An exposed strand beside helices poses two chemical problems for a binder: pairing with polar backbone groups, and covering a surface where hydrophobic and acidic side chains lie close together. This site on V-type ATP synthase subunit E from Aminipila presented both to a nanobody (VHH). All structures and binding outcomes here were computed, and none was measured.

Target sequence: MSIQDITGKILDDAKEHAEKIMTQAKNQETSILESANKQAENILKSYAEKSQADTEIIKNRKISVAELESRKIKLGARQKAVAIAFDKAIDKIAGFQDDEYIDFLLAMYAEVTIEGGEICLNEKDRQRVGEKLVAKINDGSQKEQVKLSEDKISARGGFILKKGFIEINATLETLVNSVKEDATGQIAEILF

Starting nanobody: QVQLQESGGGLVQAGGSLRLSCAAAGRPISDFDIGWFRQAPGKEREFVGTMYGSDGSTYYADSVKGRFIISRDNAKNTVYLQMNSLKPEDTAVYYCAAIQKLRRSGLDQYYWGQGTQVTVSS

Predicted complex (target, then binder):
């Protein structure tokens, strides 16, 4: 399992959640527009003896306000969907069984460009997989050995590799944020 | 690879100013986002501010916003942290870091400097 496979799955899950929330936002849009049109009809009925030009101006203004409100609801729903999907993706990865999680961490380590150093994990992950991970990284390797650090990180998952003045951040938050930036930009372009 | 060296730290009275330098060797400093961080005794390393390599824009932590200014001199391959209106709470070892996003993997690679001590007396 490669990092590209993992990020592709995260993106696919985010797209599925966004589609669901977009459908709900479209339903709210329809309701808002239907209510605005009903109000306009009632205003016309109230002013049947009055100027048609004044009535049309009021109707058009209410429709324009409803369209703006609909766009704001739709943008908010997309941003919330993206945030929820990424939070769920992090929870799913952090909830892997130990063997799956070690395979995931090894896939991330394969992208590391330095040899040796110390691997830092959060407290839970260090206790559950720390020694096995380091043993698998070092197993049969001609490369400089890594050590399991006593330092614990506050990340929800992943690792930080430290060697001298070099640090590689392979935390779940970093990985998901790289994918999230693309999705957020697409939402902003829809509104502006 | 890139190597960073901070300088310009020292002792200063509250309300004073200091300018820290972060000199880069090995690669152009404009290839990287440059972050400034600080670590007070007994505390975790905390973010101070960053300058993005792509457009030179800056972003600062709330605790230093309006008082600290990051600038870059590409000819000297150096990033500066101008610290004004210093407070005793600003006492810390200050670090610069060159940050490279590994686009294909989504990982971040940090190259840290050795740090320079700033002490603000009351």
């Amino acid at each position: 399992m490669s990092i590209q496979d993992i990020t592709g799955k995260i993106l696919d899950d985010a797209k599925e959640h966004a589609e669901k929330i977009m459908t709900q936002a479209k339903n709210q849009e329809t309701s808002i527009l239907e209510s605005a049109n009903k109000q306009a009809e009632n205003i016309l009925k109230s002013y049947a003896e009055k100027s048609q030009a004044d009535t049309e101006i009021i109707k058009n203004r209410k429709i324009s306000v409803a369209e703006l409100e609909s766009r704001k609801i739709k943008l908010g729903a997309r941003q919330k969907a993206v945030a929820i999907a990424f939070d769920k993706a992090i929870d799913k990865i952090a909830g892997f069984q130990d063997d799956e999680y070690i395979d995931f961490l090894l896939a991330m380590y394969a992208e590391v460009t330095i040899e040796g150093g110390e691997i830092c994990l959060n407290e839970k992950d260090r206790q559950r997989v720390g020694e096995k991970l380091v043993a698998k990284i070092n197993d049969g390797s001609q490369k400089e050995q890594v050590k399991l650090s006593e330092d614990k990180i506050s990340a929800r998952g992943g690792f930080i590799l430290k060697k001298g003045f070099i640090e590689i951040n392979a935390t779940l938050e970093t990985l998901v944020n790289s994918v999230k930036e693309d999705a957020t930009g697409q939402i902003a372009e829809i509104l502006f | 690879q890139v190597q960073l060296q901070e300088s310009g730290g020292g002792l200063v009275q509250a309300g004073g100013s200091l300018r820290l330098s972060c000199a880069a060797a090995g690669r152009p400093i404009s290839d990287f986002d440059i972050g400034w961080f600080r670590q007070a005794p007994g505390k975790e390393r905390e973010f101070v501010g960053t300058m993005y390599g792509s457009d030179g824009s800056t972003y600062y932590a709330d605790s230093v916003k309006g008082r600290f200014i990051i600038s870059r001199d590409n000819a000297k391959n150096t990033v500066y942290l101008q610290m004004n209106s210093l407070k005793p709470e600003d006492t810390a070892v200050y670090y610069c870091a060159a940050i490279q996003k590994l686009r294909r993997s989504g990982l971040d690679q940090y190259y840290w400097g050795q740090g320079t001590q700033v002490t603000v007396s009351s």

Numbering is sequential along each chain, not by an antibody scheme. In the starting model, the binder's CDR3 residues Asp108 and Tyr110 and framework Trp112 made backbone hydrogen bonds with target Asn169, Glu167 and Phe165, respectively. Each mutant was compared with the parent sequence, meaning the best design up to that point.

## Mutant 1: Asp108→Gly/Tyr110→Phe

Besides their backbone bonds, binder Asp108 rested on target Thr174, and Tyr110 on target Glu167 and Asn169. Predicted binding was greatly diminished by the pair. No reliable pose emerged, so neither glycine's flexibility nor the missing hydroxyl could be singled out.

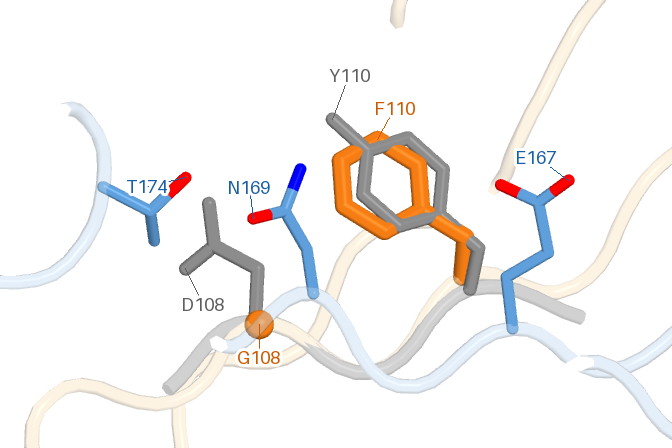
Asp108→Gly/Tyr110→Phe, with old side chains gray, new ones orange, and target Glu167, Asn169 and Thr174 blue. Dashes in these pictures mark polar contacts in a single prediction; the description keeps to bonds found in a majority of the models.

## Mutant 2: Arg104→Ala/Tyr111→Gly

Binder Arg104 had a backbone hydrogen bond to target Gln4, and Tyr111 lay against target Ile166. This form was predicted to grip less tightly. Ala104 only grazed target Gln4 and Glu111, and Gly111 only brushed target Phe165, suggesting that the small replacements gave up useful contact.

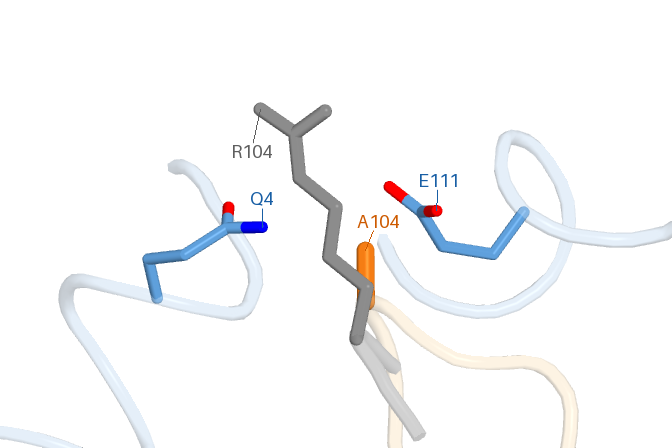
Arg104→Ala beside target Gln4 and Glu111.

## Mutant 3: Arg104→Leu/Gly106→Val

Binder Arg104, bonded to target Gln4, was replaced along with Gly106, which skimmed target Thr174, Leu175 and Ser178. Carrying both edits, the binder was impaired in modelled binding. Val106 packed against target Leu175 and Ser178, and binder Leu107 reached target Val112, but Leu104 made little contact. Losing the arginine or constraining the loop may have outweighed the added packing.

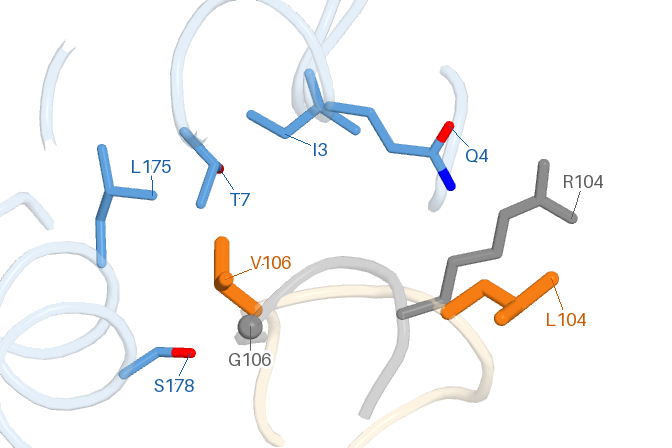
Arg104→Leu/Gly106→Val with target Ile3, Gln4, Leu175 and Ser178.

## Mutant 4: Asp108→Asn

Binder Asp108 paired with target Asn169 and touched Thr174. Relative to the parent sequence, predicted binding deteriorated. Asn108 kept both contacts, while binder Arg104 lost its bond to target Gln4. The local contacts did not explain the decline.

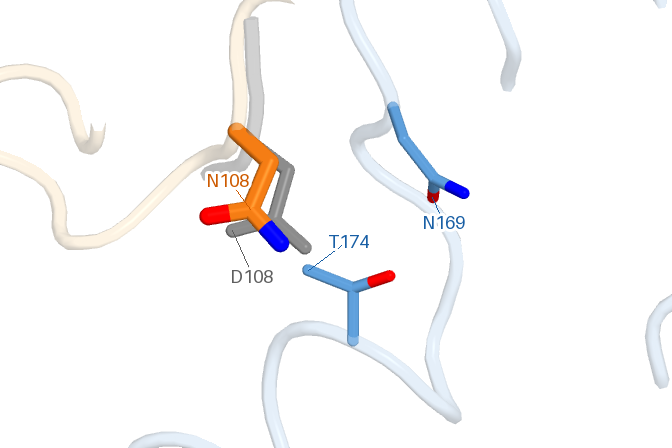
Asp108→Asn beside target Asn169 and Thr174.

## Mutant 5: Asp108→Ser

The same aspartate, against target Asn169 and Thr174, became a smaller polar residue. This was computed to be a roughly neutral change, and the parent sequence stayed. The pose shifted, keeping the Asn169 backbone bond but losing the Thr174 packing and binder Arg104's bond to target Gln4. Neither those lost contacts nor the negative charge appeared essential.

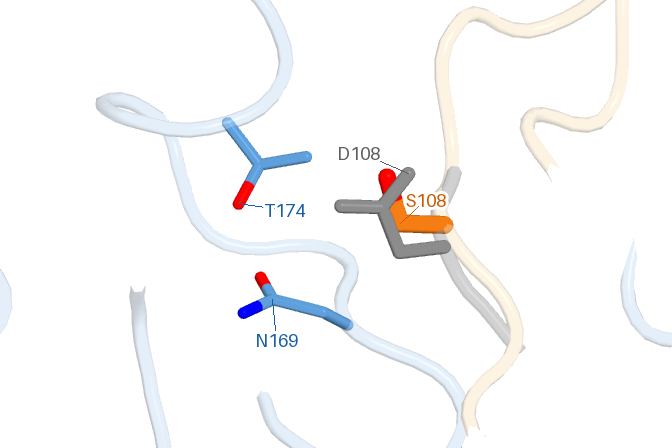
Asp108→Ser beside target Asn169 and Thr174.

## Mutant 6: Leu102→Val/Ser105→Thr

Binder Leu102 grazed target Glu111, and Ser105 packed against it. Following the edits, predicted binding was essentially unaltered, and they were not kept. Both new residues reproduced the old contacts, plausibly because each retained its chemical character. Binder Arg104 again lost its bond to target Gln4.

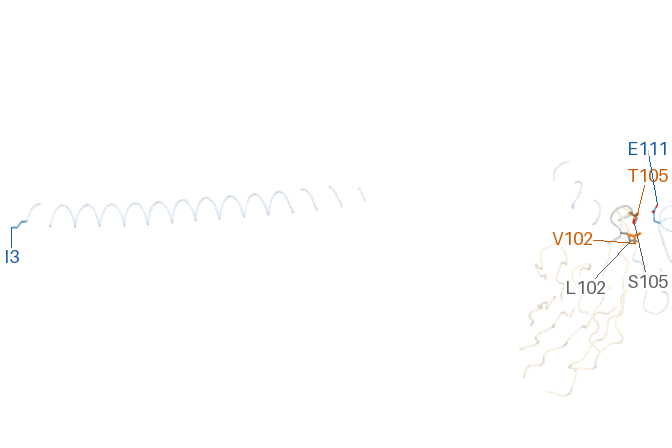
Leu102→Val/Ser105→Thr near target Ile3 and Glu111.

## Mutant 7: Leu102→Val/Tyr110→Ile

Binder Leu102 lay just within reach of target Glu111, while Tyr110 covered target Glu167 and Asn169. Predicted binding was enhanced, and this mutant became the parent sequence. Val102 lightly touched target Glu111, Thr113 and Ile168. Ile110 kept the backbone bond and packing with Glu167 but left Asn169, and binder Arg104's bond was lost. Isoleucine's preference for extended backbone may have helped the strand pairing, although neither edit was tested alone.

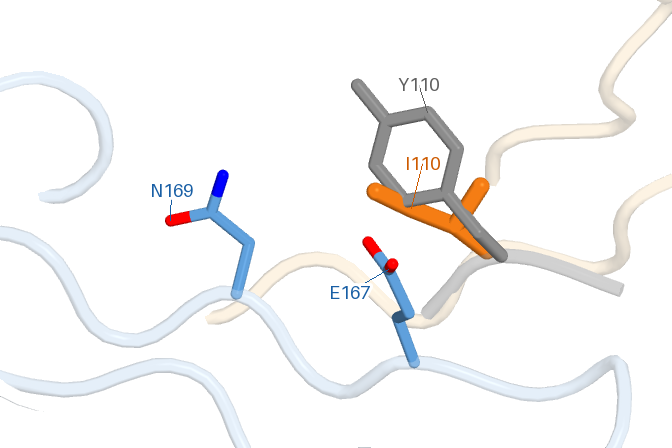
Tyr110→Ile against target Glu167 and Asn169.

## Mutant 8: Lys101→Thr/Gly106→Leu

Binder Lys101 brushed target Ser178, and Gly106 sat close to target Thr174, Leu175 and Ser178. This form was predicted to grip far less tightly. Leu106 packed against Leu175, Thr101 found no stable contact, and binder Trp112 lost its hydrogen bond to target Glu167 as the pose moved. Leucine's bulk may have displaced the loop, though losing the lysine could also have mattered.

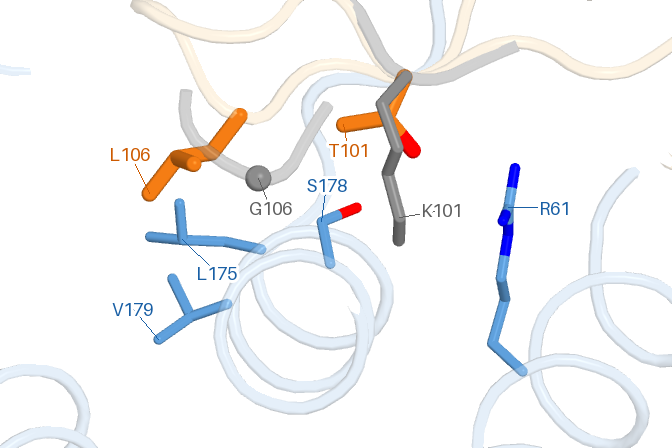
Lys101→Thr/Gly106→Leu, with the old binder overlaid on the new pose, near target Arg61, Leu175, Ser178 and Val179.

## Mutant 9: Ser105→Asp

Binder Ser105 rested against target Glu111. Carrying aspartate there, the binder was impaired in predicted binding. Asp105 lay against target Ser178 instead, consistent with repulsion between its carboxylate and that of Glu111.

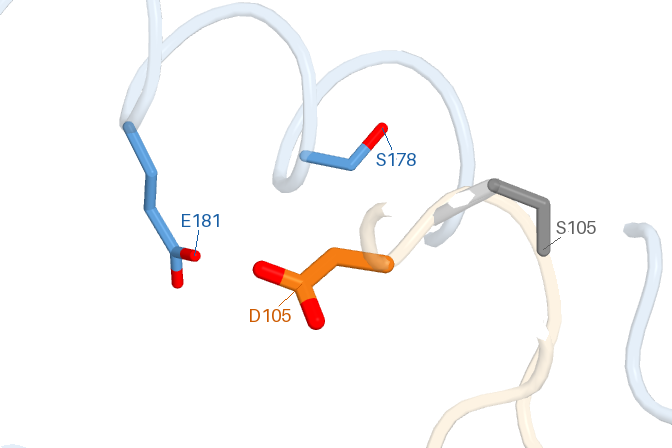
Ser105→Asp, with the old binder overlaid on the new pose, near target Ser178 and Glu181.

## Mutant 10: Gly106→Lys

Binder Gly106 made only glancing contact with target Thr174, Leu175 and Ser178. Relative to the parent sequence, modelled binding deteriorated. Yet Lys106 packed against Leu175 and Ser178, made a backbone hydrogen bond to Ser178 and formed a salt bridge with target Asp182. Binder Lys101 also bonded to Ser178. These gains did not explain the result; the loop may have relied on glycine's small size or backbone freedom.

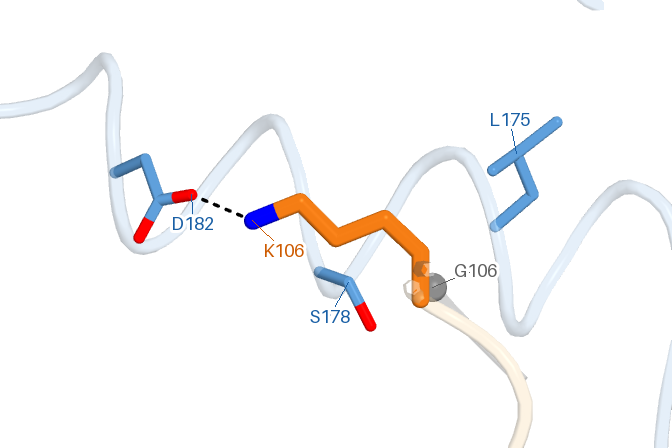
Gly106→Lys with target Leu175, Ser178 and Asp182.

## Mutant 11: Gln109→Asp/Ile110→Tyr

Binder Gln109 hydrogen-bonded to target Thr113 and lay across Ile166 and Ile168, while binder Ile110 paired with target Glu167. The mutant was computed to be a worse binder. Tyr110 regained its packing on target Asn169, but Asp109 retained only Ile168. A shorter, charged side chain probably suited the two isoleucines poorly, though restoring tyrosine may have contributed.

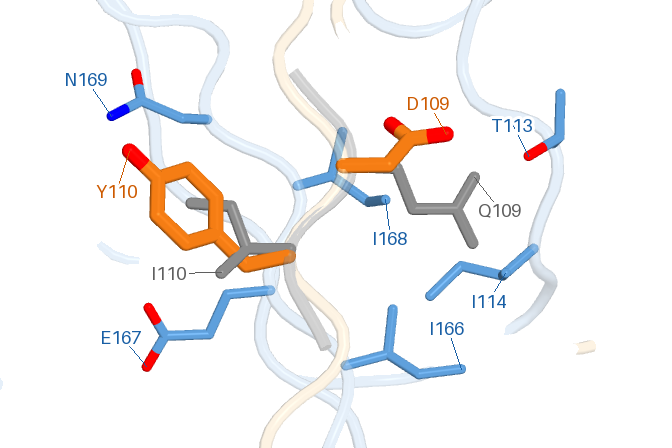
Gln109→Asp/Ile110→Tyr with target Thr113, Ile166, Glu167, Ile168 and Asn169.

## Mutant 12: Ser105→Ile

Binder Ser105, against target Glu111, became larger and hydrophobic. Following this edit, predicted binding was reduced. Ile105 touched target Ile3 as well as Glu111, but binder Leu107 lost its packing on Glu111, and binder Gln109 on target Ile166. The extra bulk seemed to disturb neighbouring contacts.

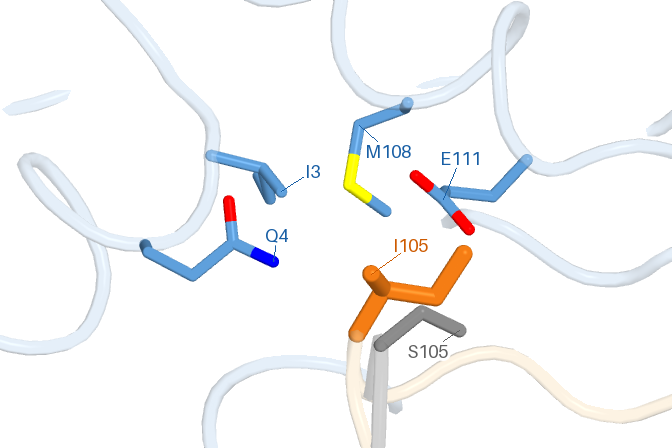
Ser105→Ile among target Ile3, Gln4, Met108 and Glu111.

## Mutant 13: Leu107→Met

Binder Leu107 sat against target Glu111, Ile168 and Ala170. Predicted binding was enhanced by methionine, and the edit joined the parent sequence. Met107 kept those contacts and added target Met108 and Val112. Its longer, unbranched side chain probably fitted the largely hydrophobic space between helix and strand more fully.

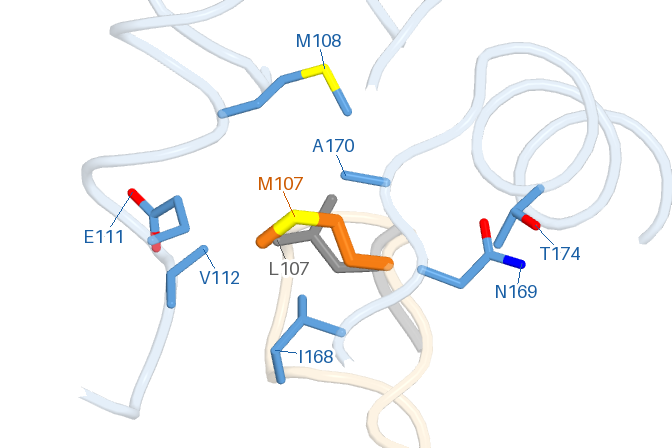
Leu107→Met among target Met108, Glu111, Val112, Ile168 and Ala170.

## Mutant 14: Val102→Lys/Asp108→Gly

Binder Val102 skimmed target Glu111, Thr113 and Ile168, and binder Asp108 met target Asn169 and Thr174. This form was predicted to grip much less tightly. In a shifted pose, Lys102 had no lasting contact, Gly108 kept only the backbone bond, and binder Gln109 lost its bond to target Thr113. Glycine may have loosened the paired segment, but its effect was not separable from lysine's.

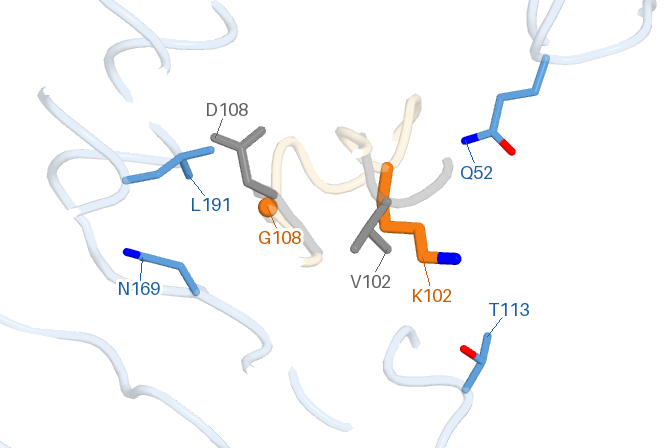
Val102→Lys/Asp108→Gly, with the old binder overlaid on the new pose, near target Gln52, Thr113, Asn169 and Leu191.

## Mutant 15: Ser105→Asp/Asp108→Gly

Binder Ser105 touched target Glu111, and Asp108 contacted target Asn169 and Thr174. Carrying both edits, the binder was severely impaired in predicted binding. Asp105 sat close to the like charge of Glu111, and Gly108 kept its backbone bond but lost Thr174. Binder Gly106 gained a backbone bond to target Leu175, while Gln109 lost its bond to target Thr113. Ser105→Asp alone had cost less in an earlier parent sequence, suggesting that glycine added to the damage.

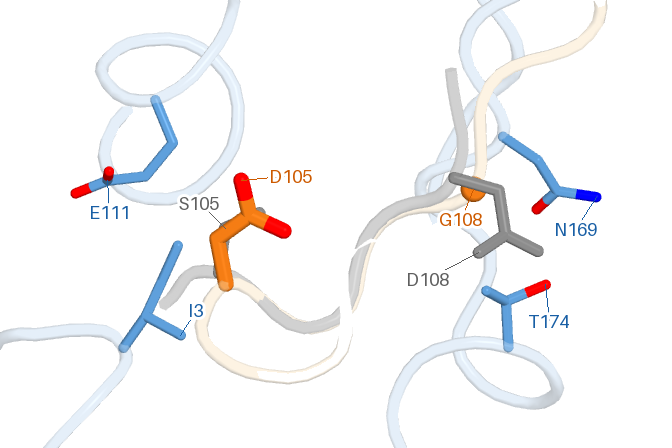
Ser105→Asp/Asp108→Gly with target Ile3, Glu111, Asn169 and Thr174.

## The resulting design

The best design was mutant 13, carrying Leu102→Val/Leu107→Met/Tyr110→Ile. It was predicted to bind far better than the start, with moderate confidence in the modelled interface.

Final sequence: QVQLQESGGGLVQAGGSLRLSCAAAGRPISDFDIGWFRQAPGKEREFVGTMYGSDGSTYYADSVKGRFIISRDNAKNTVYLQMNSLKPEDTAVYYCAAIQKVRRSGMDQIYWGQGTQVTVSS

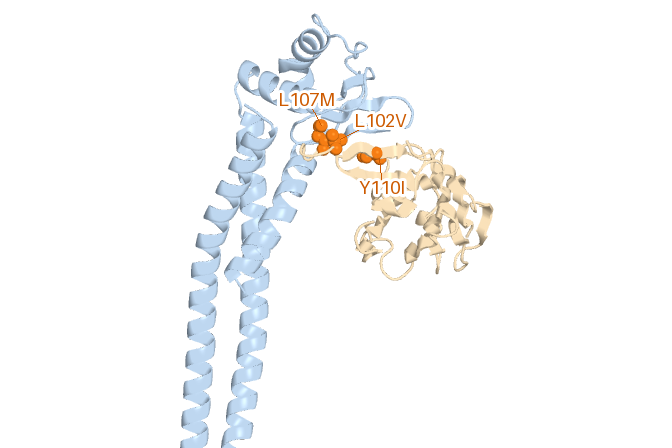
The final complex, with the target pale blue, the binder pale orange, and side chains that differ from the start as orange spheres.

The predictions favored a binder whose positions 108, 110 and 112 paired by backbone with target Asn169, Glu167 and Phe165. The clearest side-chain preference was methionine over leucine at 107, reaching between helix and strand. Isoleucine at 110 was favored together with valine at 102. Binder Gln109 linked target Thr113 with Ile166 and Ile168, Tyr111 covered target Ile166, and framework Trp112 and Gln114 lay against target Phe165, though none of these was edited alone. Binder Arg104's bond to target Gln4 was present in the final model but had come and gone along the way.

The predictions also favored glycine at 106, a small neutral polar residue at 105, and aspartate or serine at 108. They argued against acid or hydrophobic bulk at 105, larger residues at 106 even when these added contacts, and asparagine at 108. Glycine at 108 was never tested alone, but every mutant carrying it was predicted to bind far worse.